# Swapping side chains on a minibinder for a flavodoxin-like protein

Our target is a bacterial flavodoxin-like domain-containing protein.

Target sequence: MAKQILIVYFTWSGNTCKIANLIHKEIGGTIFEIQPEVPYPNSYNATVEQAKKEIQAGYKPPLKTKIDHIESYDIIFVGSPNWWSTIAPPVATFLSEYDLSGKTIVPFCTHGGGGKGRMIRDIVKLCPKSTILEEFVIYGSGAGDAQANVSQWLLKIGITQLKR

Starting binder: MTAKEAMKKLVQLIKEGDEEGFKKLFSELQFGEKDSKKNEEFYKKYKRFYESGISDEKLIMMLKRIFFN

A model of the two together, with the target as the first chain:
């Protein structure tokens, strides 16, 4: 009867991956990287331009990675970098492809100065039958304070005990 | 407009003191997100950076990271 936790994230530069790992270290669960079939370029400037075009077009790239038995999870952490004031396109694909009705969605965001933008509004739009908890938002990868900030947030939202 | 062209234009608007032009383009780059007070705060912050002598190249990099990290 324990709540089943899934932690999904997309990362390009590693910042969101680091936060996903800190969450997983604290509460356990299944961790899973969202990967588009066609990877983004290695170049920062090329990826900036491609992301702008994709987001402006509302493009949802096909995913390489698939999660078996999504229905078995109760709480789904969803991590994305802030790309052009919203979630990265592969995260939008993930949220669109699965039936998340009745699930609790917990957003987390990494950014370079823009904060969360419209990420939460867009997640709510993509998850209309889900409960959305308070998001975690952090600059970069959070430096030395990241674990403490994650712990405080998890306590605040009432998710404190799945790791033994 | 490419992200490179947009960032250069934002910096030019800062250099010209064109706050309204800056806020308009900044809002467009957020794809429909509009927060006039937040955009004004960004303009003031980056104008101060410009006035402190930060190069156009560094301003472009900093602005780019607002929209993409």
């Amino acid at each position: 009867m324990a709540k089943q936790i899934l932690i999904v994230y997309f990362t390009w530069s590693g910042n969101t991956c680091k936060i996903a790992n800190l969450i997983h270290k604290e509460i356990g669960g299944t961790i899973f990287e969202i990967q588009p079939e066609v990877p983004y370029p290695n170049s920062y400037n090329a990826t900036v331009e491609q992301a702008k075009k994709e987001i402006q077009a509302g493009y949802k790239p096909p995913l390489k990675t698939k999660i078996d038995h999504i229905e078995s999870y109760d709480i789904i952490f969803v991590g994305s970098p802030n790309w052009w004031s919203t979630i990265a396109p592969p995260v939008a694909t993930f949220l669109s492809e699965y039936d998340l009705s009745g699930k609790t969605i917990v957003p987390f965001c990494t950014h370079g100065g823009g904060g969360k933008g419209r990420m939460i509004r867009d997640i709510v739009k993509l998850c209309p039958k889900s409960t959305i908890l308070e998001e975690f938002v952090i600059y970069g990868s959070g430096a030395g304070d990241a674990q403490a900030n994650v712990s405080q947030w998890l306590l605040k939202i009432g998710i404190t005990q799945l790791k033994r | 407009m490419t992200a490179k062209e947009a960032m250069k234009k934002l910096v030019q608007l800062i250099k010209e003191g064109d706050e309204e032009g800056f806020k308009k383009l900044f809002s467009e780059l957020q794809f429909g997100e509009k927060d006039s007070k937040k955009n004004e705060e960004f303009y003031k912050k980056y104008k101060r950076f410009y006035e402190s002598g930060i190069s156009d190249e560094k301003l472009i990099m900093m602005l780019k990271r607002i929209f993409f990290n």

Every structure and binding outcome here is computed rather than measured.

## Arginine in place of Lys4 and Lys64, serine in place of Phe68

The starting binder is our first baseline. Its Lys4 backbone hydrogen-bonds to target Glu49, Lys64 touches target Tyr44, Asn45 and Val48, and Phe68 nestles among target Trp12, Tyr44, Thr47, Val48, Ala51 and Trp83.

Here's the takeaway: predicted binding deteriorates sharply. No reliable complex emerges. I suspect serine leaves that largely hydrophobic pocket empty, though the swaps can't be separated.

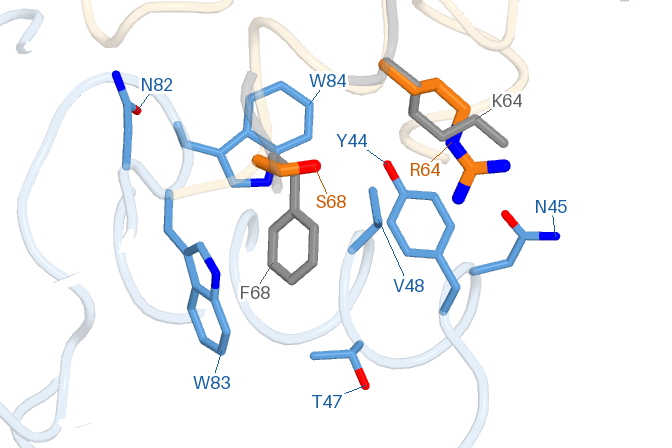
Binder Ser68 and Arg64, overlaid on the baseline pose near target Tyr44 and Trp83, with old side chains gray, new ones orange and target residues blue. Throughout, dashed lines are the polar contacts of just the one model drawn; a bond that most other predictions lack is treated as absent in the text.

## Asparagine in place of Phe31, tyrosine in place of Glu33

In a binder loop, Phe31 leans against target Ile55, Gln56, Trp84 and Arg118, while Glu33 salt-bridges target Arg121.

Relative to the baseline, this pair makes a better predicted binder, and we carry it forward. Asn31 hydrogen-bonds to target Arg118 and the Trp84 backbone, Tyr33 covers target Gly117 and Arg118, and binder Phe42 and Ile66 now reach target Gly113. Either swap could be responsible.

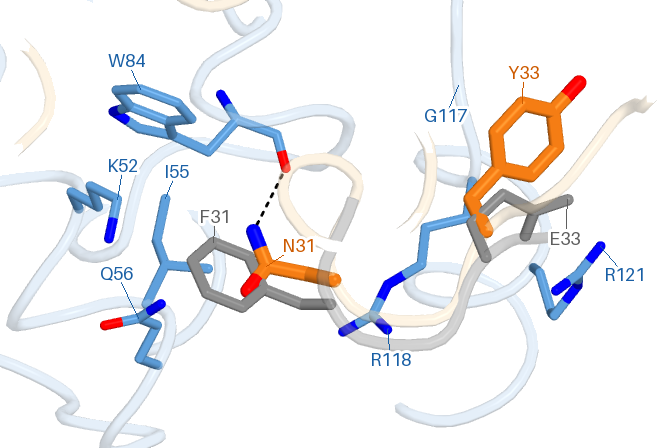
Binder Asn31 and Tyr33 with target Trp84, Gly117 and Arg118.

## Glutamine in place of Ala3, histidine in place of Phe67

Both original residues rest against target Trp84, and Phe67 also hydrogen-bonds to it, backbone to backbone.

This candidate's predicted hold is far looser, with no convincing placement. Crowding at position 3 or a more polar ring at 67 may be why.

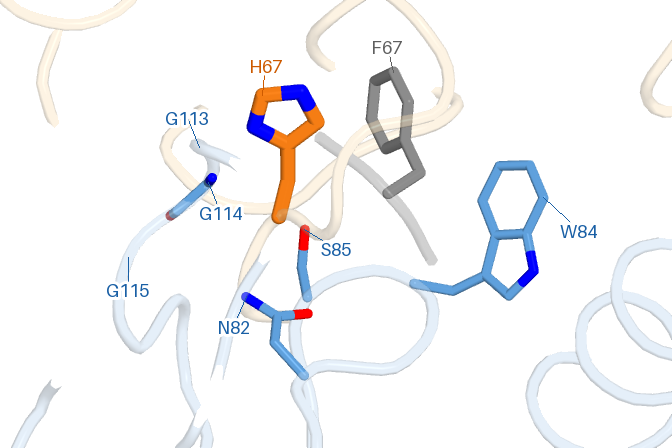
Binder His67, overlaid on the baseline pose near target Trp84.

## Tyrosine in place of Phe42, leucine in place of Lys64 and Ile66

Binder Phe42 and Ile66 touch target Gly113, and Lys64 hydrogen-bonds to target Asn45.

My read: probably no real difference in predicted affinity, so the baseline stays. Tyr42 bonds to the Gly113 backbone, Leu66 keeps its predecessor's contact, and Leu64 trades Asn45 for target Trp84, perhaps an even exchange.

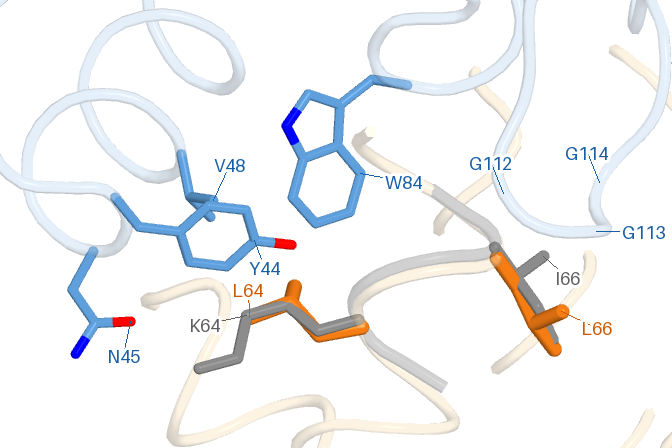
Binder Leu64 and Leu66 with target Tyr44, Trp84 and Gly113.

## Glycine in place of Ala3, tyrosine in place of Gln30

Binder Ala3 meets target Trp84 from helix 1, and Gln30 meets target Ser85 from helix 2.

The prediction is a large impairment. Tyr30 gains hydrogen bonds to target Asn82 and Gly114, but binder positions 3 and 29 lose Trp84, which plausibly costs more.

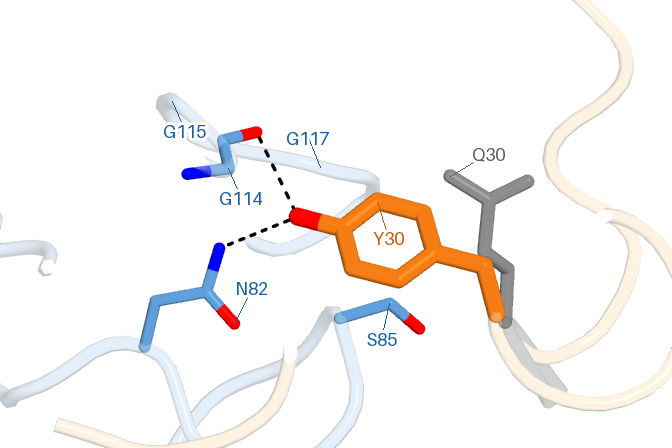
Binder Tyr30 with target Asn82, Ser85 and Gly114.

## Methionine in place of Arg65, leucine in place of Phe67, histidine in place of Phe68

Binder Arg65 only grazes the target, whereas Phe67 lies against target Trp84 and Phe68 occupies the pocket.

The takeaway: computed binding deteriorates badly, leaving no dependable pose. Losing both phenylalanines is my likeliest explanation.

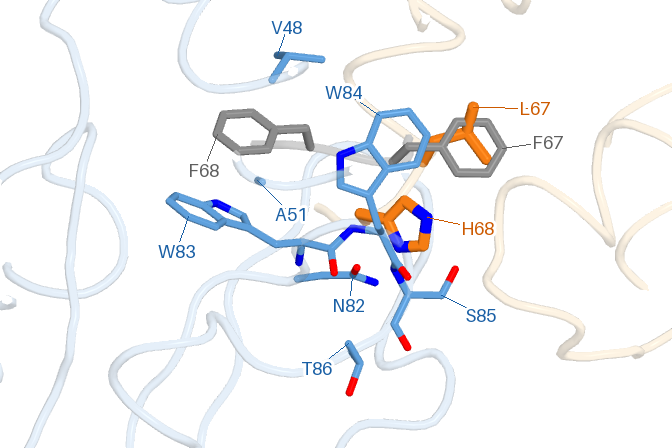
Binder Leu67 and His68, overlaid on the baseline pose near target Trp83 and Trp84.

## Glutamate in place of Ala3, threonine in place of Ile66

Binder Ala3 hydrogen-bonds through its backbone to target Glu49, and Ile66 touches target Gly113.

These swaps make a poorer predicted binder than the baseline. Thr66 keeps Gly113, and Glu3 bonds to target Tyr44 but sits near Glu49. Repulsion between the two acids may explain why binder Lys4 loses Glu49 and Met7 loses target Trp84.

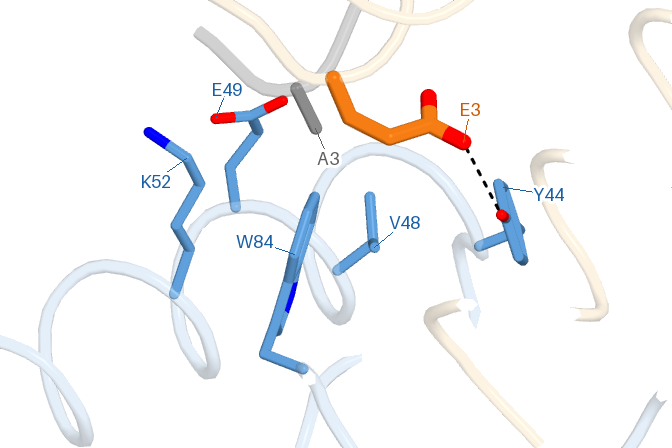
Binder Glu3 with target Tyr44, Glu49 and Trp84.

## Leucine in place of Ala3, tryptophan in place of Tyr33, tyrosine in place of Phe68

Binder Ala3 touches target Trp84, Tyr33 covers target Gly117 and Arg118, and Phe68 sits in the pocket.

The modelled hold is much looser, and no clear pose appears. All three side chains grow, so crowding seems plausible.

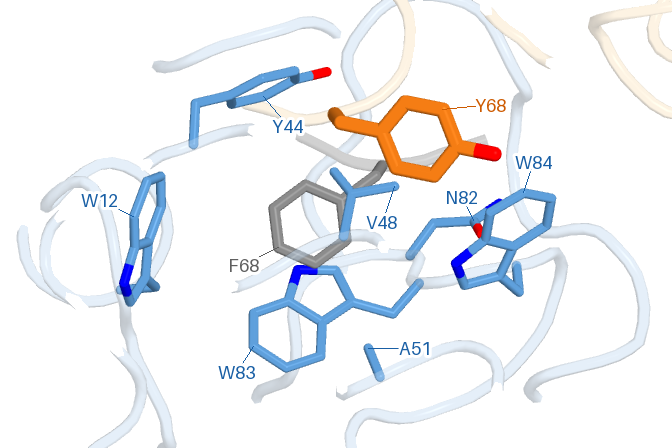
Binder Tyr68 with target Trp12, Tyr44 and Trp83.

## Tyrosine in place of Phe42, leucine in place of Ile66

From binder helices 3 and 4, both original residues touch target Gly113.

My read: predicted affinity is about the same, and neither swap is kept. Leu66 still touches Gly113 and Tyr42 bonds to its backbone, perhaps offsetting the bond that binder Lys38 loses to target Gly114.

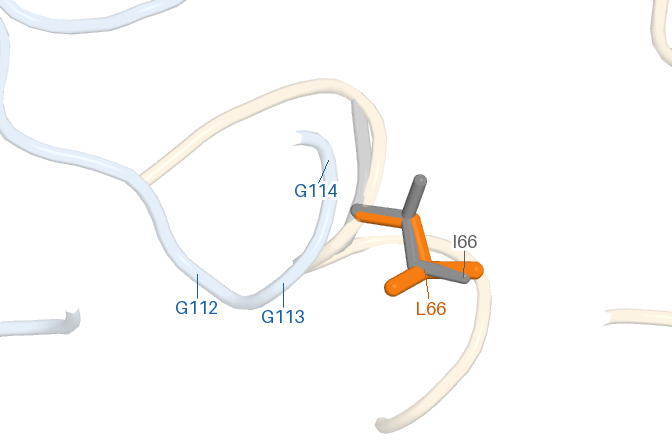
Binder Leu66 with target Gly112 through Gly114.

## Glutamine in place of Met7 and Asn31, lysine in place of Gln30

Binder Met7 and Asn31 engage target Trp84, and Gln30 touches target Ser85.

Severe impairment is predicted, without a trustworthy complex to inspect. Possibly polar glutamine suits the tryptophan ring less well than methionine, or lysine repels target Arg118.

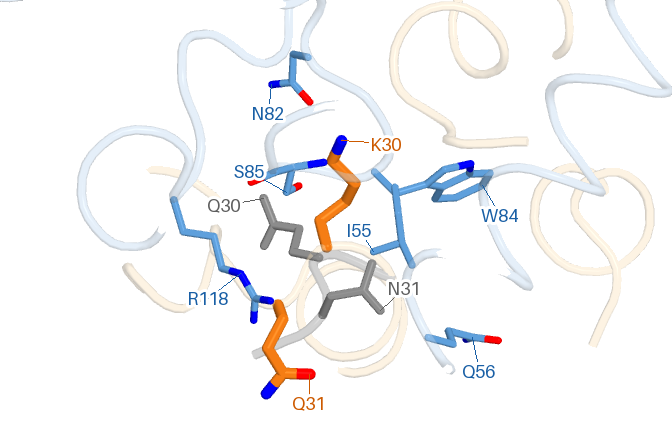
Binder Lys30 and Gln31, overlaid on the baseline pose near target Trp84 and Arg118.

## Tyrosine in place of Met7, methionine in place of Tyr33

Binder Met7 rests on target Trp84, and Tyr33 on target Gly117 and Arg118.

Here, predicted binding deteriorates steeply. Both replacements keep those partners, and Tyr7 bonds to target Tyr44. However, binder Lys64 loses target Asn45 and Val48, and Phe42 loses target Gly113, suggesting a disturbed fit nearby.

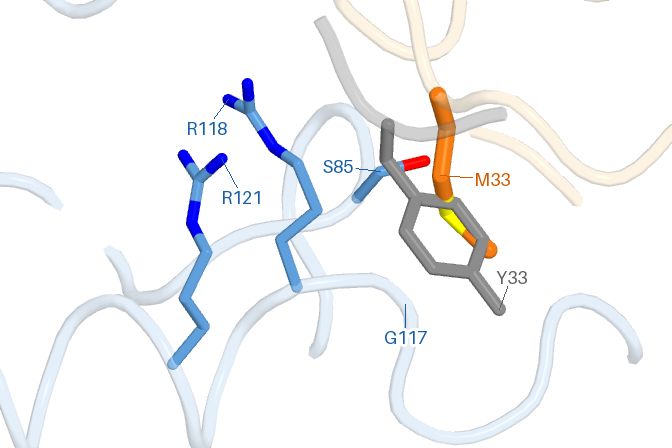
Binder Met33 with target Gly117 and Arg118.

## Alanine in place of Gln30 and Ile60, leucine in place of Ile66

Binder Gln30 touches target Ser85, Ile66 touches target Gly113, and Ile60 has no consistent target partner.

These swaps make a better predicted binder, which becomes our baseline. Ala30 merely brushes the target, Ala60 has no lasting contact, and Leu66 keeps Gly113, so contacts don't explain the gain. Alanine and leucine favor helices, which might help.

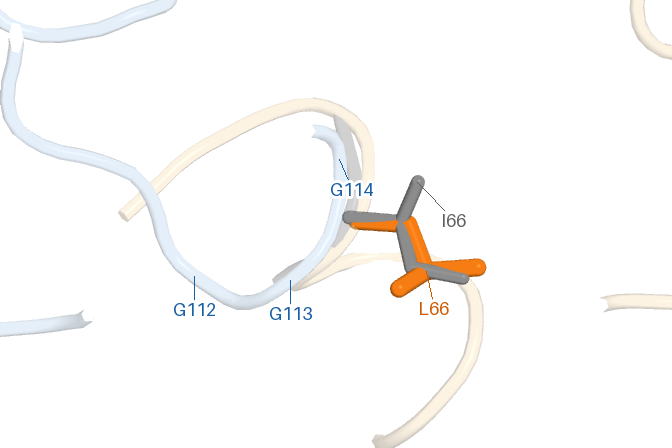
Binder Leu66 beside target Gly112, Gly113 and Gly114.

## Tyrosine in place of Phe42, leucine in place of Lys64

Binder Phe42 now just skims target Gly113 and Gly114, while Lys64 still bonds to target Asn45.

The predicted hold is neither firmer nor looser, so the baseline stands. Tyr42 bonds to Gly113, and Leu64 again exchanges Asn45 for target Trp84, apparently breaking even.

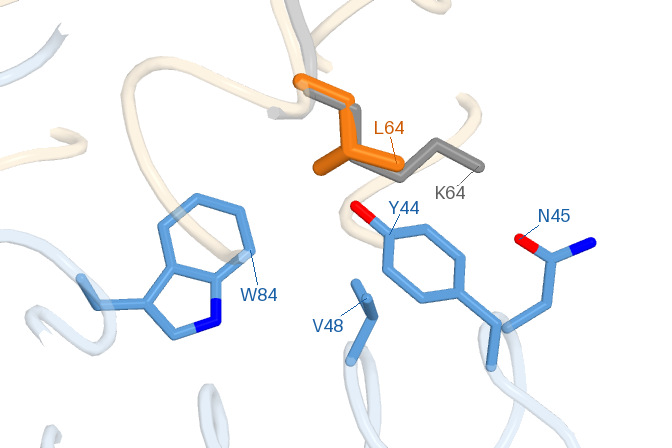
Binder Leu64 with target Tyr44, Asn45, Val48 and Trp84.

## Tyrosine in place of Leu13 and Phe42

Binder Leu13 makes no regular target contact, and Phe42 lightly touches target Gly113 and Gly114.

My read: probably no real change in computed affinity, and nothing carries forward. Tyr13 finds no steady partner, and Tyr42's recurring bond to Gly113 seems to add little.

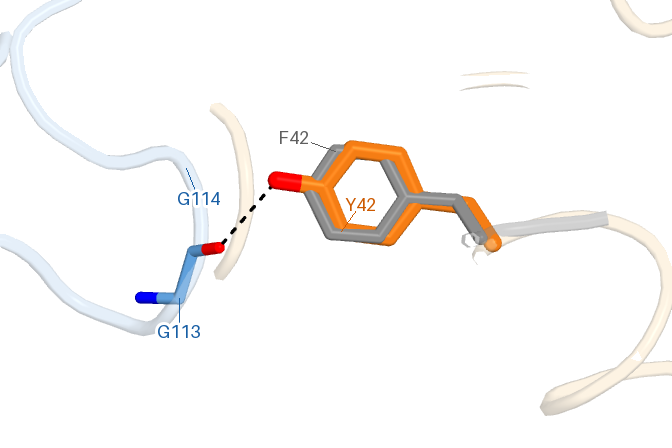
Binder Tyr42 with target Gly113 and Gly114.

## Glutamate in place of Met7, phenylalanine in place of Leu66, tyrosine in place of Phe67

Binder Met7 and Phe67 press against target Trp84, and Leu66 against target Gly113.

The prediction is major impairment, with no credible docking. A charge beside the tryptophan, or extra bulk on helix 4, could be responsible.

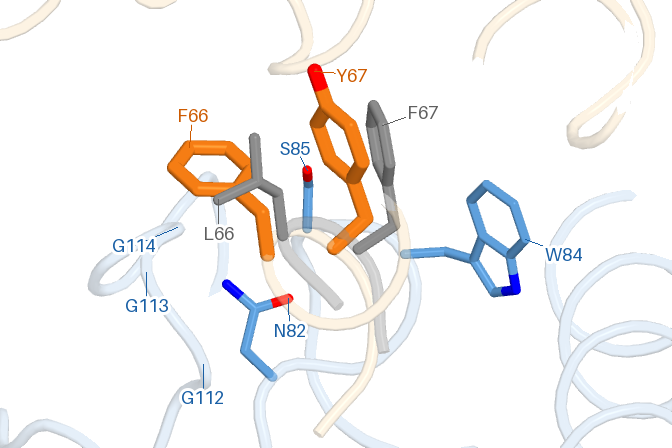
Binder Phe66 and Tyr67 with target Trp84 and Gly113.

## Histidine in place of Asn31, leucine in place of Lys64

Binder Asn31 hydrogen-bonds to the target's Trp84 backbone, and Lys64 to target Asn45.

The takeaway: predicted binding holds steady, and we keep the baseline. His31 contacts target Ile55, Gln56, Trp84 and Arg118, and Leu64 reaches Trp84. Added packing may compensate for the lost bonds.

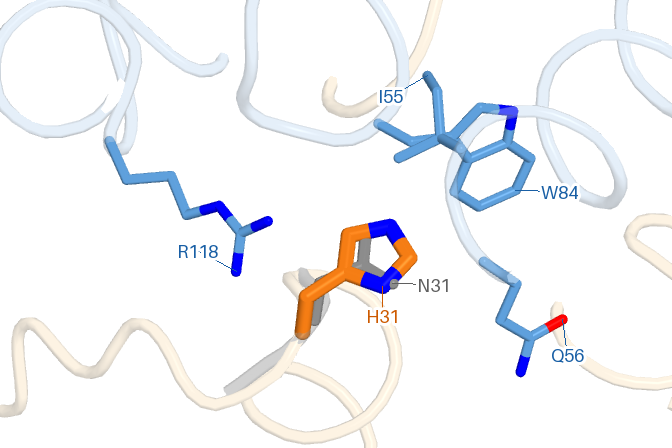
Binder His31 with target Ile55, Gln56, Trp84 and Arg118.

## Histidine in place of Asn31, leucine in place of Lys64, glutamate in place of Phe68

Binder Asn31 and Lys64 make those same bonds, and Phe68 fills the pocket.

This makes a far poorer predicted binder, with no settled pose. Only Glu68 separates it from the previous candidate, so we can assign the damage. Presumably a carboxylate is costly to bury among aromatic and aliphatic side chains.

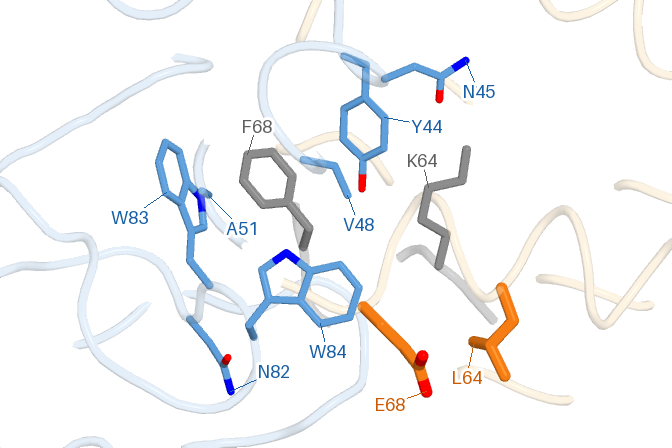
Binder Glu68 and Leu64 with target Tyr44, Val48 and Trp83.

## Glutamine in place of Tyr33, histidine in place of Arg65, tyrosine in place of Phe67

Binder Tyr33 covers target Gly117 and Arg118, Arg65 grazes target Tyr44, and Phe67 meets target Trp84.

The expected hold is far looser. Yet Gln33 and Tyr67 keep those partners, and His65 bonds to Tyr44. Binder Asn31 loses its Trp84 bond, but it also did so harmlessly as histidine, so contacts don't settle this.

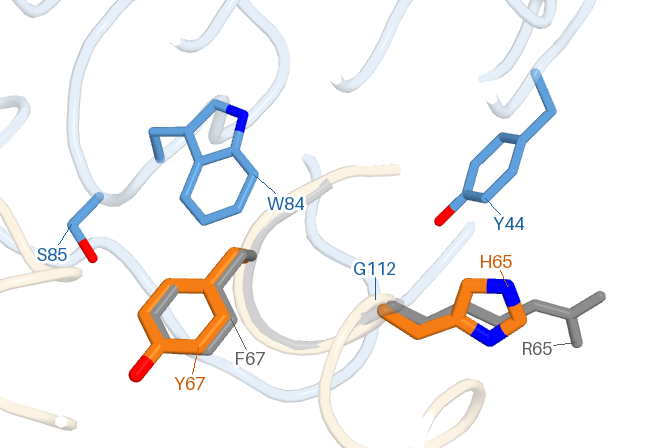
Binder His65 and Tyr67 with target Tyr44 and Trp84.

## Lysine in place of Leu29 and Leu66

These binder leucines lie against target Trp84 and Gly113, respectively.

My read: a large loss in predicted affinity. The binder finds no reliable position, perhaps because charges now sit where hydrophobic side chains fitted.

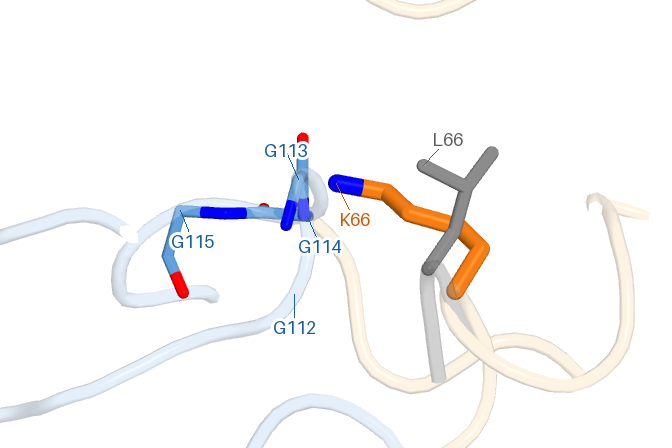
Binder Lys66, overlaid on the baseline pose near target Gly112 through Gly115.

## What this target wants

The best design has asparagine in place of Phe31, tyrosine in place of Glu33, alanine in place of Gln30 and Ile60, and leucine in place of Ile66. It is predicted to bind far better than the start, with a confidently modelled interface.

Final binder: MTAKEAMKKLVQLIKEGDEEGFKKLFSELANGYKDSKKNEEFYKKYKRFYESGISDEKLAMMLKRLFFN

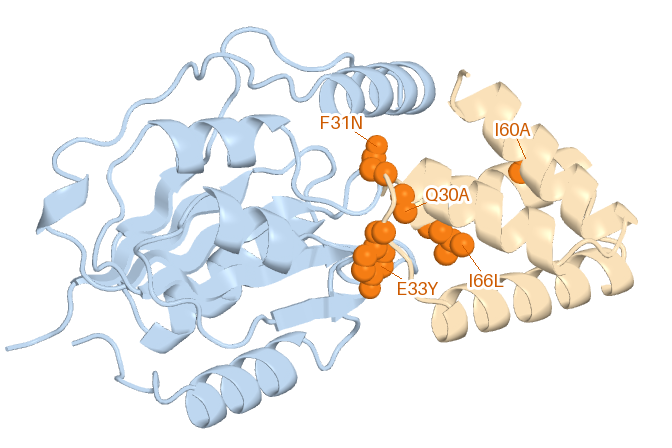
The final complex, with the target pale blue, the binder pale orange and changed side chains as orange spheres.

The predictions favor phenylalanine at binder position 68, in the pocket lined by target Trp12, Tyr44 and Trp83. They also favor surrounding target Trp84 with the binder's small Ala3 and hydrophobic Met7, Leu29 and Phe67, though that evidence comes from combined swaps.

Elsewhere on the binder, they favor leucine or isoleucine at 66 against target Gly113, tyrosine at 33 over target Gly117 and Arg118, and asparagine or histidine at 31. Alanine suffices at 30, while 42 tolerates tyrosine and 64 tolerates leucine.

Above all, they argue against a negative charge at 68. More tentatively, avoid other polar residues there, charges at 7, 29 or 66, and replacing Ala3 or Phe67. And don't assume that an extra hydrogen bond improves predicted binding, especially when packing around target Trp84 is lost along the way.